Nanobody design against a DUF4258 domain-containing protein

The target is a DUF4258 domain-containing protein from Nitrososphaerota, or possibly one domain of it. The binder is a 118-residue nanobody, numbered sequentially rather than by an antibody scheme. All structures and binding effects here are predicted by computation, not measured in a laboratory.

Target sequence: MSSPKRYSIRLTRHARLRSQQRDISEKQIESIINSPIETVYDPREDNYKSYGLAIHPYTKNQAYLLIVHSKFNTAVWIISVMWTTKGILKRYGFSTI

Starting nanobody: EVQLQASGGGLVQPGGSLRLSCAASGISVRTAMMSWYRQAPGKQREVVATIIGGDFTEYQDSVEGRFTISRDMAKNTVYLQMNSLKPEDTAVYFCNAQSRAPSGGEYWGQGTQVTVSS

Predicted complex (target, then binder):
Amino acid sequence: MSSPKRYSIRLTRHARLRSQQRDISEKQIESIINSPIETVYDPREDNYKSYGLAIHPYTKNQAYLLIVHSKFNTAVWIISVMWTTKGILKRYGFSTI
Amino acid sequence: EVQLQASGGGLVQPGGSLRLSCAASGISVRTAMMSWYRQAPGKQREVVATIIGGDFTEYQDSVEGRFTISRDMAKNTVYLQMNSLKPEDTAVYFCNAQSRAPSGGEYWGQGTQVTVSS
């Protein structure tokens, strides 16, 4: 069995503020970064988008959580986080949706 | 070989402005995470401003609204426009680049002194 390469996870100040405003926990972010359903590259922004499922704090139902990130040096930098929909995920080119 | 050459420091009165430049070679300012750090006497080096990817920027609280980080892709240069300077902005300023993974790497320029005093 093999261990995946591990990067430390760092939140930009913007991502931290957005996670607080949108009630997204750092544990939810870490869980998805470590085990995303799918990750796609965005060549326009030169970053990666990963999505997964998490419990939405208001509906108490599973919902899609999208994380925008990039890897620099030894860290994955979280640039933005948001709750999202299947329609938006399809526009980003996710194939498993 | 990666080289970062910071310049543009100097002596300025409170309320004045300076523009720092960081000319990069061996690394692209388009693809790297580019930051400005500063270190005042007796203090630890701290991040002041960062620019990533397209136009994502972020700043230390004490400088937000007064400082602007930017890039010129054609000159492969990063700038820090520093306005409304205060005595507490006095420090040596350093340019930093972190390469996009998987190559990995962190690089530092030589410091440029900024002194804000009447």
């Amino acid at each position: 069995m093999s261990s995946p390469k591990r990067y430390s996870i760092r939140l930009t100040r913007h991502a931290r503020l957005r996670s607080q405003q949108r009630d997204i926990s750092e544990k939810q972010i870490e869980s998805i970064i470590n085990s995303p359903i799918e990750t796609v590259y965005d060549p326009r922004e030169d970053n990666y988008k990963s999505y997964g499922l998490a419990i939405h704090p208001y509906t108490k139902n599973q919902a899609y959580l999208l994380i925008v990130h990039s890897k620099f040096n030894t860290a994955v930098w979280i640039i933005s986080v948001m709750w999202t929909t299947k329609g938006i995920l399809k526009r980003y080119g996710f194939s498993t949706i | 070989e990666v080289q970062l050459q910071a310049s543009g420091g100097g002596l300025v009165q409170p309320g004045g402005s300076l523009r720092l430049s960081c000319a990069a070679s061996g690394i692209s300012v388009r693809t790297a995470m580019m930051s400005w750090y500063r270190q005042a006497p007796g203090k630890q080096r701290e991040v002041v401003a960062t620019i990533i990817g397209g136009d994502f920027t972020e700043y230390q609280d004490s400088v937000e609204g007064r400082f602007t980080i930017s890039r010129d892709m054609a000159k492969n240069t990063v700038y820090l426009q520093m306005n409304s300077l205060k005595p507490e902005d006095t420090a040596v300023y350093f340019c930093n680049a972190q390469s996009r993974a998987p190559s990995g790497g962190e690089y530092w320029g030589q410091g440029t002194q900024v002194t804000v005093s009447s």

The site on the target comprises helix residues Arg13 and His14, strand residues Asp46, Lys71, Phe72, Trp77 and Ile79, and loop residues Tyr7, Thr12, Arg44, Glu45 and Asn73. Each candidate is made from and compared with the parent, the best design up to that point. All changes are in the nanobody.

The first candidate combines P102I and G104L in CDR3, where Pro102 grazes the target's Lys5 and Tyr7 and Gly104 grazes its Asn73. The pair is predicted to be strongly deleterious. No reliable complex emerges, so new contacts cannot be read. Replacing both a proline and a glycine may disturb the loop's shape.

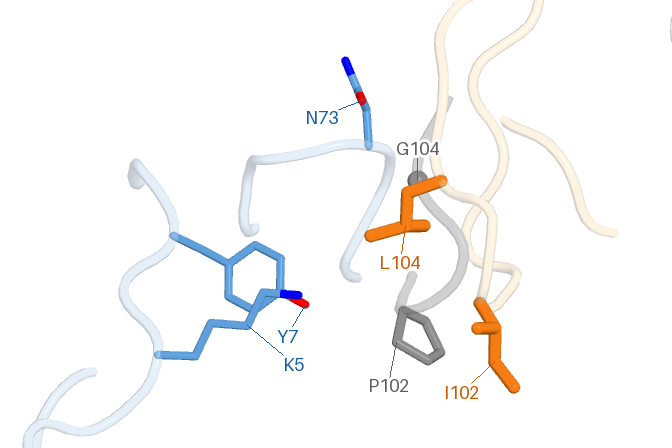
P102I and G104L overlaid on the parent's pose near target Lys5, Tyr7 and Asn73, with old side chains gray, new ones orange and target residues blue. Throughout, dashed lines are the polar contacts of just the one model drawn; the description keeps to bonds found in a majority of the models.

G104N alters only the glycine at the edge of the target's Asn73. It is expected to reduce affinity sharply, and the nanobody again cannot be placed with confidence. The loop may favor glycine's backbone freedom in this setting, but contacts offer no explanation.

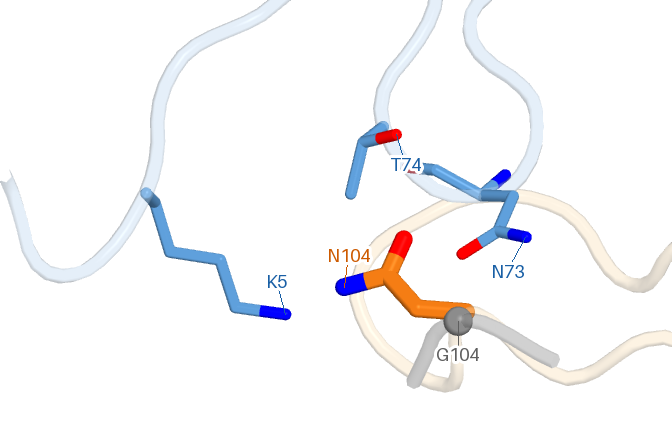
G104N with target Lys5, Asn73 and Thr74.

P102L replaces only the proline that brushes the target's Lys5 and Tyr7. The predicted effect is strongly deleterious, with no dependable binding mode. Since proline contributes so little contact, its value probably lies in the ring that restrains the CDR3 backbone.

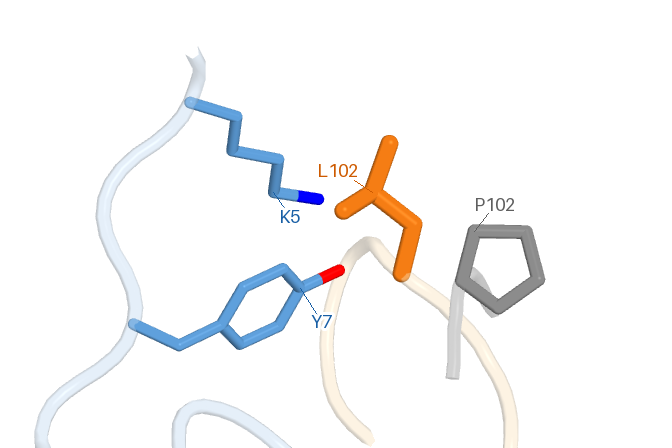
P102L overlaid on the parent's pose near target Lys5 and Tyr7.

Q98L and S99R change adjacent CDR3 residues. Gln98 rests against the target's Asn73, and Ser99 forms a backbone-to-backbone hydrogen bond with it. Together they are predicted to be strongly beneficial, and this candidate becomes the parent. Leu98 retains the Asn73 contact and also reaches the target's Phe72 and Trp77. Arg99 keeps the backbone bond, while the nanobody's Arg100 loses one to the backbone of target Asp46. Covering two aromatic rings with a nonpolar side chain plausibly explains the gain, though neither change is isolated.

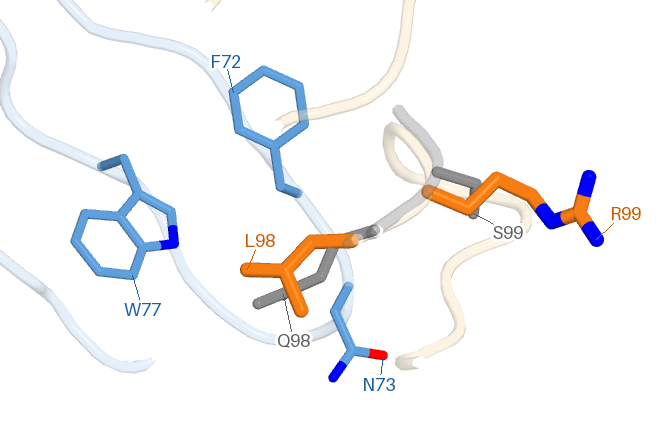
Q98L and S99R with target Phe72, Asn73 and Trp77.

The next candidate pairs G54I in CDR2 with R100Q in CDR3. Gly54 shares a backbone hydrogen bond with the target's Glu45, and Arg100 forms a salt bridge with its Asp46 while lying against Phe72. A large reduction in affinity is expected, and the modelled complex is unreliable. Neutral glutamine cannot supply the salt bridge, although branched isoleucine could also strain CDR2.

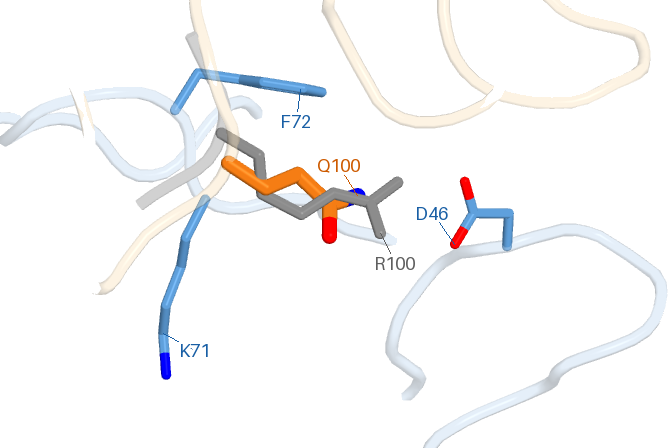
R100Q with target Asp46, Lys71 and Phe72.

G53I and A101F enlarge two small residues. Gly53 in CDR2 skims the target's Glu45 and Asp46. Ala101 in CDR3 nestles against its Tyr7 and Lys71, bonding backbone to backbone with the latter. This combination is predicted to be highly deleterious and yields no trustworthy placement. Either position may lack room for the added bulk.

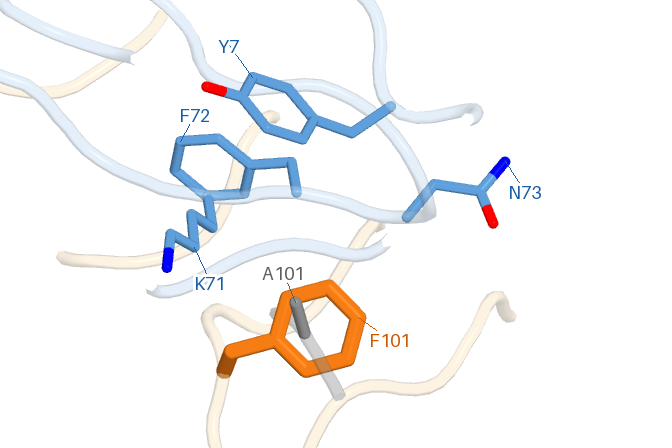
A101F with target Tyr7, Lys71, Phe72 and Asn73.

G54R returns to the glycine that bonds with the backbone of the target's Glu45. It is expected to enhance affinity and is carried forward. Arg54 preserves that bond, adds another to the backbone of target Arg44, and lies along both residues. Its long polar side chain appears to suit this loop, where nearby acidic groups may also favor a positive charge. Position 54 therefore need not be glycine.

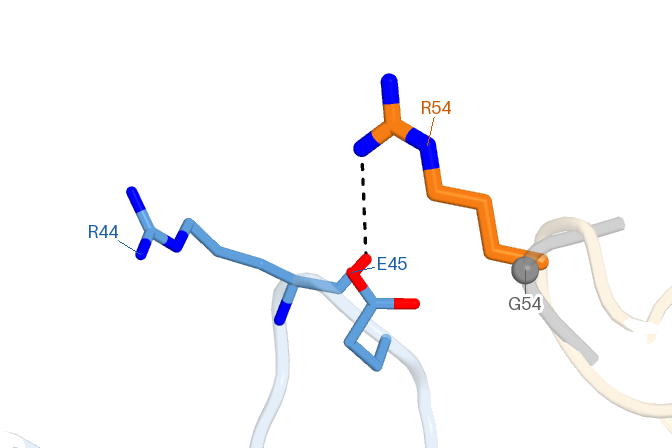
G54R with target Arg44 and Glu45.

E106L replaces a CDR3 glutamate that has only marginal contact with the target's Asn73. The change is predicted to be neutral, and the parent stays. Leu106 is just as peripheral, which probably explains why trading a charge for a nonpolar group matters little.

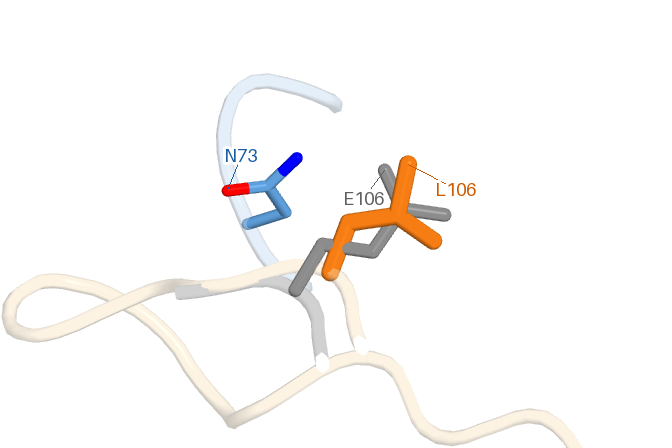
E106L with target Asn73.

F56T changes the CDR2 phenylalanine that lies across the target's Thr12, His14 and Ile79. Affinity is expected to fall steeply. Thr56 retains only a faint contact with Ile79. The broad ring apparently bridges the target's helix and strand, a span too wide for threonine.

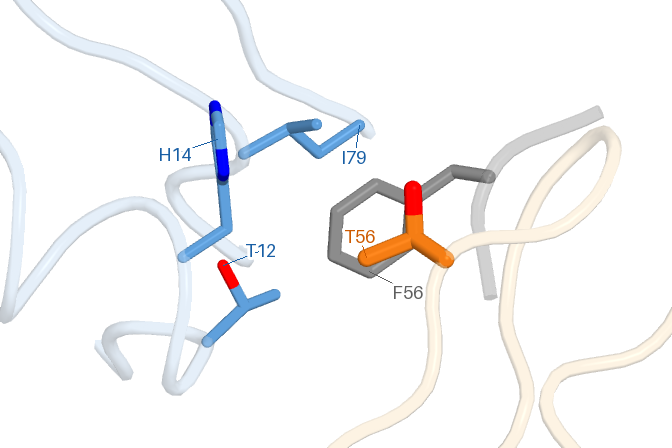
F56T with target Thr12, His14 and Ile79.

R99D reverses the charge of a residue that meets the target's Asn73 through a backbone hydrogen bond. It is predicted to be deleterious. Asp99 makes the same bond, so contacts do not explain the loss. Longer-range electrostatics or a shift in the loop's preferred shape could be responsible.

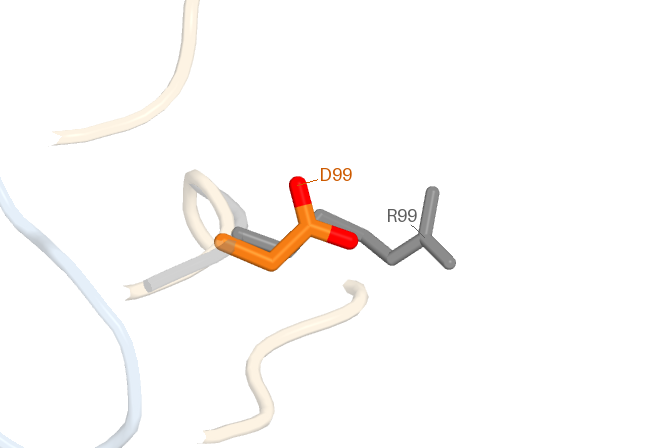
R99D, with no target residue close enough to be drawn.

L98W puts a larger, aromatic side chain where leucine meets the target's Phe72, Asn73 and Trp77. The prediction is strongly deleterious. Trp98 keeps all these partners and even reaches target Arg10, so a wider reach does not guarantee a better fit. The rigid indole may sit awkwardly in a space that suits leucine.

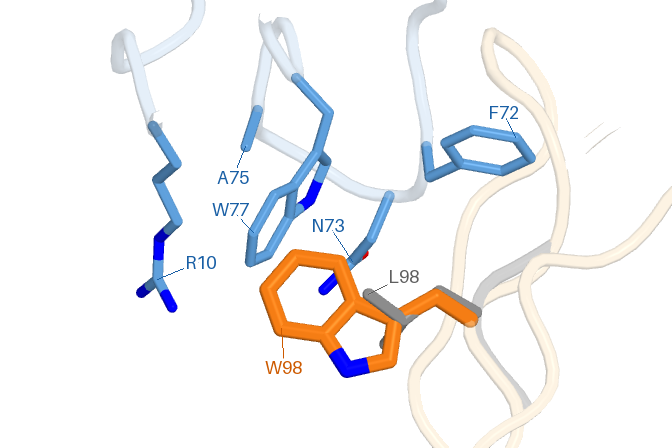
L98W with target Arg10, Phe72, Asn73, Ala75 and Trp77.

T31Q and M33F both lie in CDR1. Thr31 brushes the target's Phe72, while Met33 presses against Phe72 and Trp77. The pair is expected to reduce affinity greatly. Gln31 makes only light contact with target Asp46 and Phe72, and Phe33 keeps methionine's partners, but the nanobody's Arg54 loses its backbone bond to target Glu45. Extra bulk in CDR1 may displace neighboring CDR2.

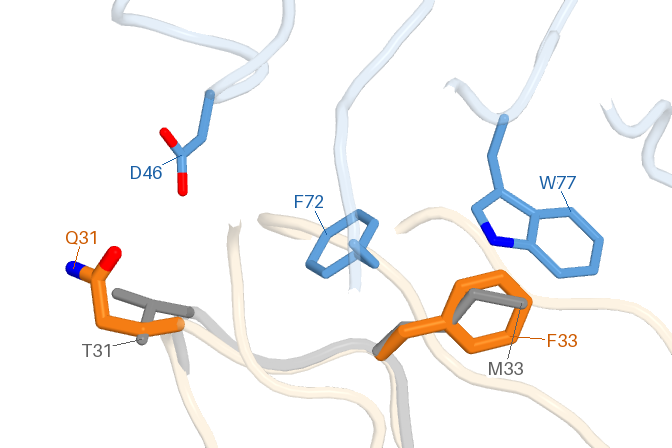
M33F and T31Q with target Asp46, Phe72 and Trp77.

Another candidate joins M33F with A101H, changing the methionine against the target's Phe72 and Trp77 and the alanine against its Tyr7 and Lys71. It is predicted to be severely deleterious, and no credible docked arrangement results. Both changes introduce rigid rings at close contacts, and either could cause crowding.

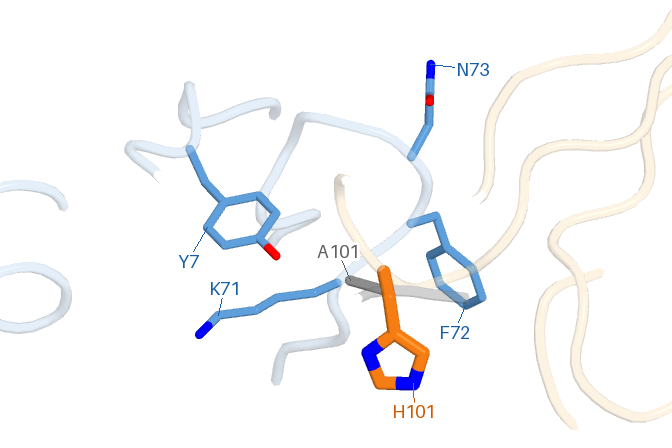
A101H overlaid on the parent's pose near target Tyr7, Lys71, Phe72 and Asn73.

L98Q and R99G restore the original glutamine and remove its neighbor's side chain. In the parent, Leu98 touches the target's Phe72, Asn73 and Trp77, and Arg99 bonds to the Asn73 backbone. Reduced affinity is expected. Gly99 maintains the bond, but Gln98 contacts only Asn73. This supports the idea that leucine's cover of the aromatic rings matters, although glycine may also loosen the loop.

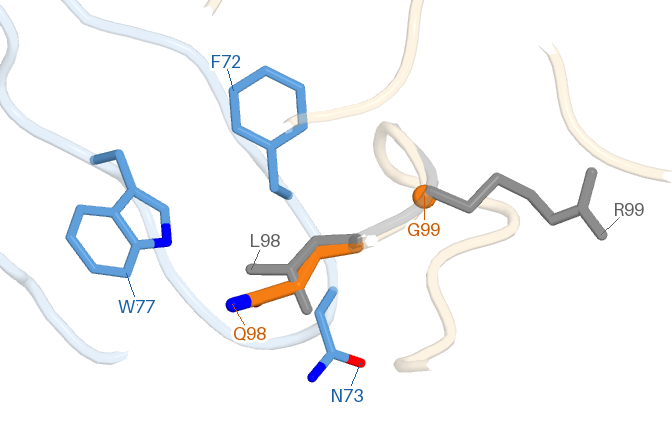
L98Q and R99G with target Phe72, Asn73 and Trp77.

A32E accompanies M33F in the next candidate. Ala32 in CDR1 just reaches the target's Phe72, and Met33 sits against Phe72 and Trp77. The predicted result is strongly deleterious. The new residues keep the same partners and the nanobody's Thr31 settles against target Asp46, but Arg54 loses both its backbone bond and its close packing with target Glu45. M33F is common to these CDR1 losses, making it a likely cause, though it is never tested alone.

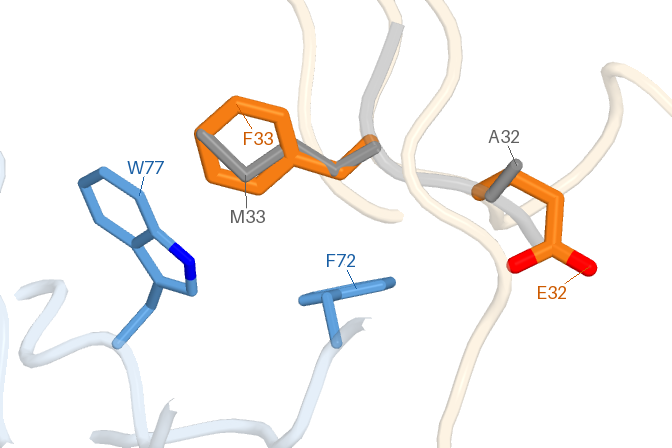
M33F and A32E with target Phe72 and Trp77.

P102L and G105S change the proline near the target's Lys5 and Tyr7 and the CDR3 glycine whose backbone hydrogen-bonds to its Asn73. They are expected to reduce affinity substantially. Ser105 keeps the bond and Leu102 leans on Tyr7, but the nanobody's Ala101 no longer fits against target Tyr7 and Lys71. The loop seems to rearrange, gaining one contact at the expense of its neighbor's.

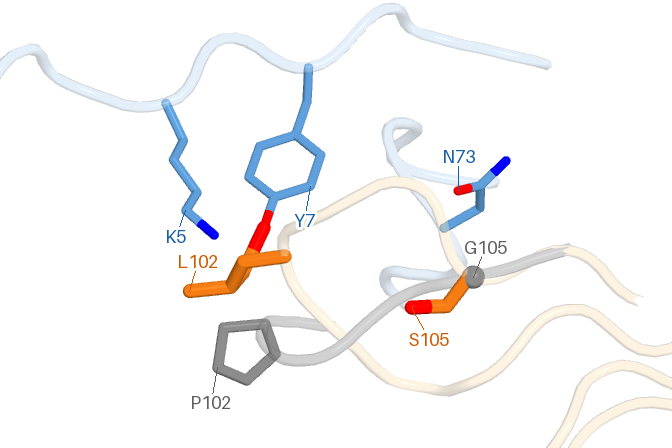
P102L and G105S with target Lys5, Tyr7 and Asn73.

G105L alters only the glycine bonded to the target's Asn73. The change is predicted to be highly deleterious. Leu105 loses the hydrogen bond and merely grazes Asn73, suggesting that a bulky side chain keeps the backbone from making its close approach.

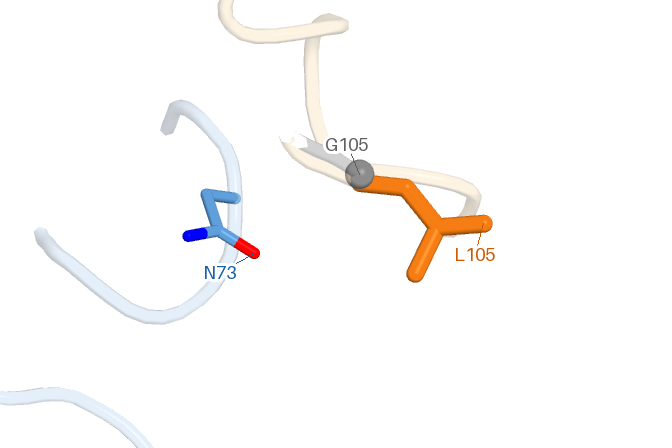
G105L with target Asn73.

R99F and G104R replace the arginine bonded to the backbone of the target's Asn73 and the glycine that skims the same residue. The combination is predicted to be neutral and is not kept. Phe99 preserves the bond, and Arg104 reaches the target's Tyr7 and Thr74. Neither Arg99 nor Gly104 thus appears indispensable, though a gain from one change could mask a loss from the other.

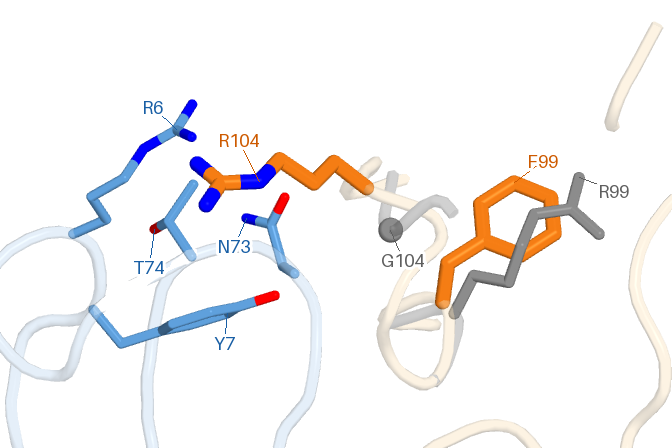
G104R and R99F with target Arg6, Tyr7, Asn73 and Thr74.

I52M and Y59R both lie in CDR2, where Ile52 contacts the target's Phe72 and Tyr59 lightly touches its Arg13. The pair is predicted to be beneficial and becomes the parent. Met52 keeps Phe72 and extends to target Ile79, while Arg59 remains at the fringe of Arg13. The longer, flexible methionine plausibly fills more of the nonpolar surface, but its contribution is not separated from that of Y59R.

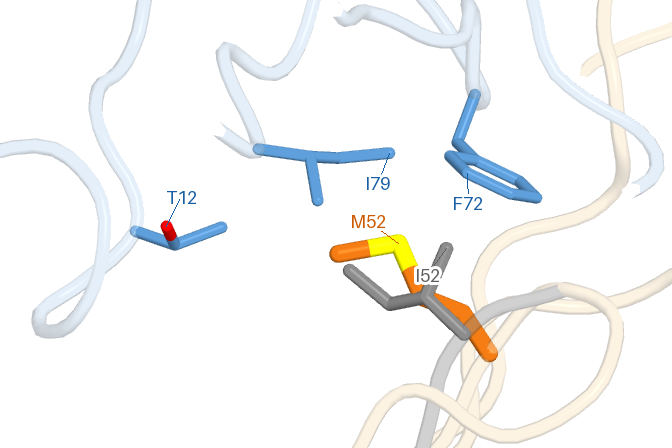
I52M with target Thr12, Phe72 and Ile79.

This is the best design overall, carrying I52M, G54R, Y59R, Q98L and S99R. It is expected to bind much more strongly than the starting nanobody, and its interface is modelled with confidence. In this model Arg54 holds the target's Glu45, though its earlier contacts with Arg44 are no longer evident.

Final nanobody: EVQLQASGGGLVQPGGSLRLSCAASGISVRTAMMSWYRQAPGKQREVVATIMGRDFTERQDSVEGRFTISRDMAKNTVYLQMNSLKPEDTAVYFCNALRRAPSGGEYWGQGTQVTVSS

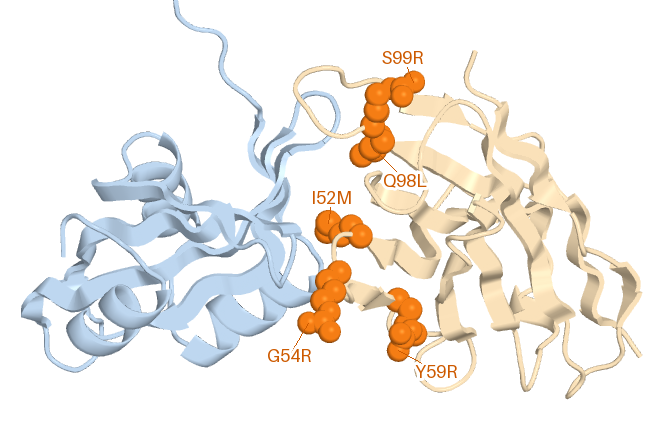
The final complex, with the target pale blue, the nanobody pale orange and side chains that differ from the start as orange spheres.

The predictions favor a binder that covers the target's Phe72, Trp77 and Ile79 with well-fitted nonpolar side chains, here Met33, Met52 and Leu98, alongside a broad ring at position 56 spanning target Thr12, His14 and Ile79. Around that core they favor arginine at 54 beside the target's Glu45, and designs retaining the salt bridge from Arg100 to its Asp46. The nanobody's Glu58, never varied, hydrogen-bonds to the backbone of target Arg13 and His14.

In CDR3, the favored designs keep backbone hydrogen bonds from positions 99 and 105 to the target's Asn73 and from 101 to its Lys71, with a small Ala101, Pro102 and Gly105 apparently preserving the fit. Position 106 appears tolerant. The predictions argue against tryptophan at 98, threonine at 56, aspartate at 99, asparagine at 104, and leucine at 102 or 105. Rings at 33 or 101 and isoleucine at 53 or 54 also look unfavorable, though that evidence comes only from paired changes.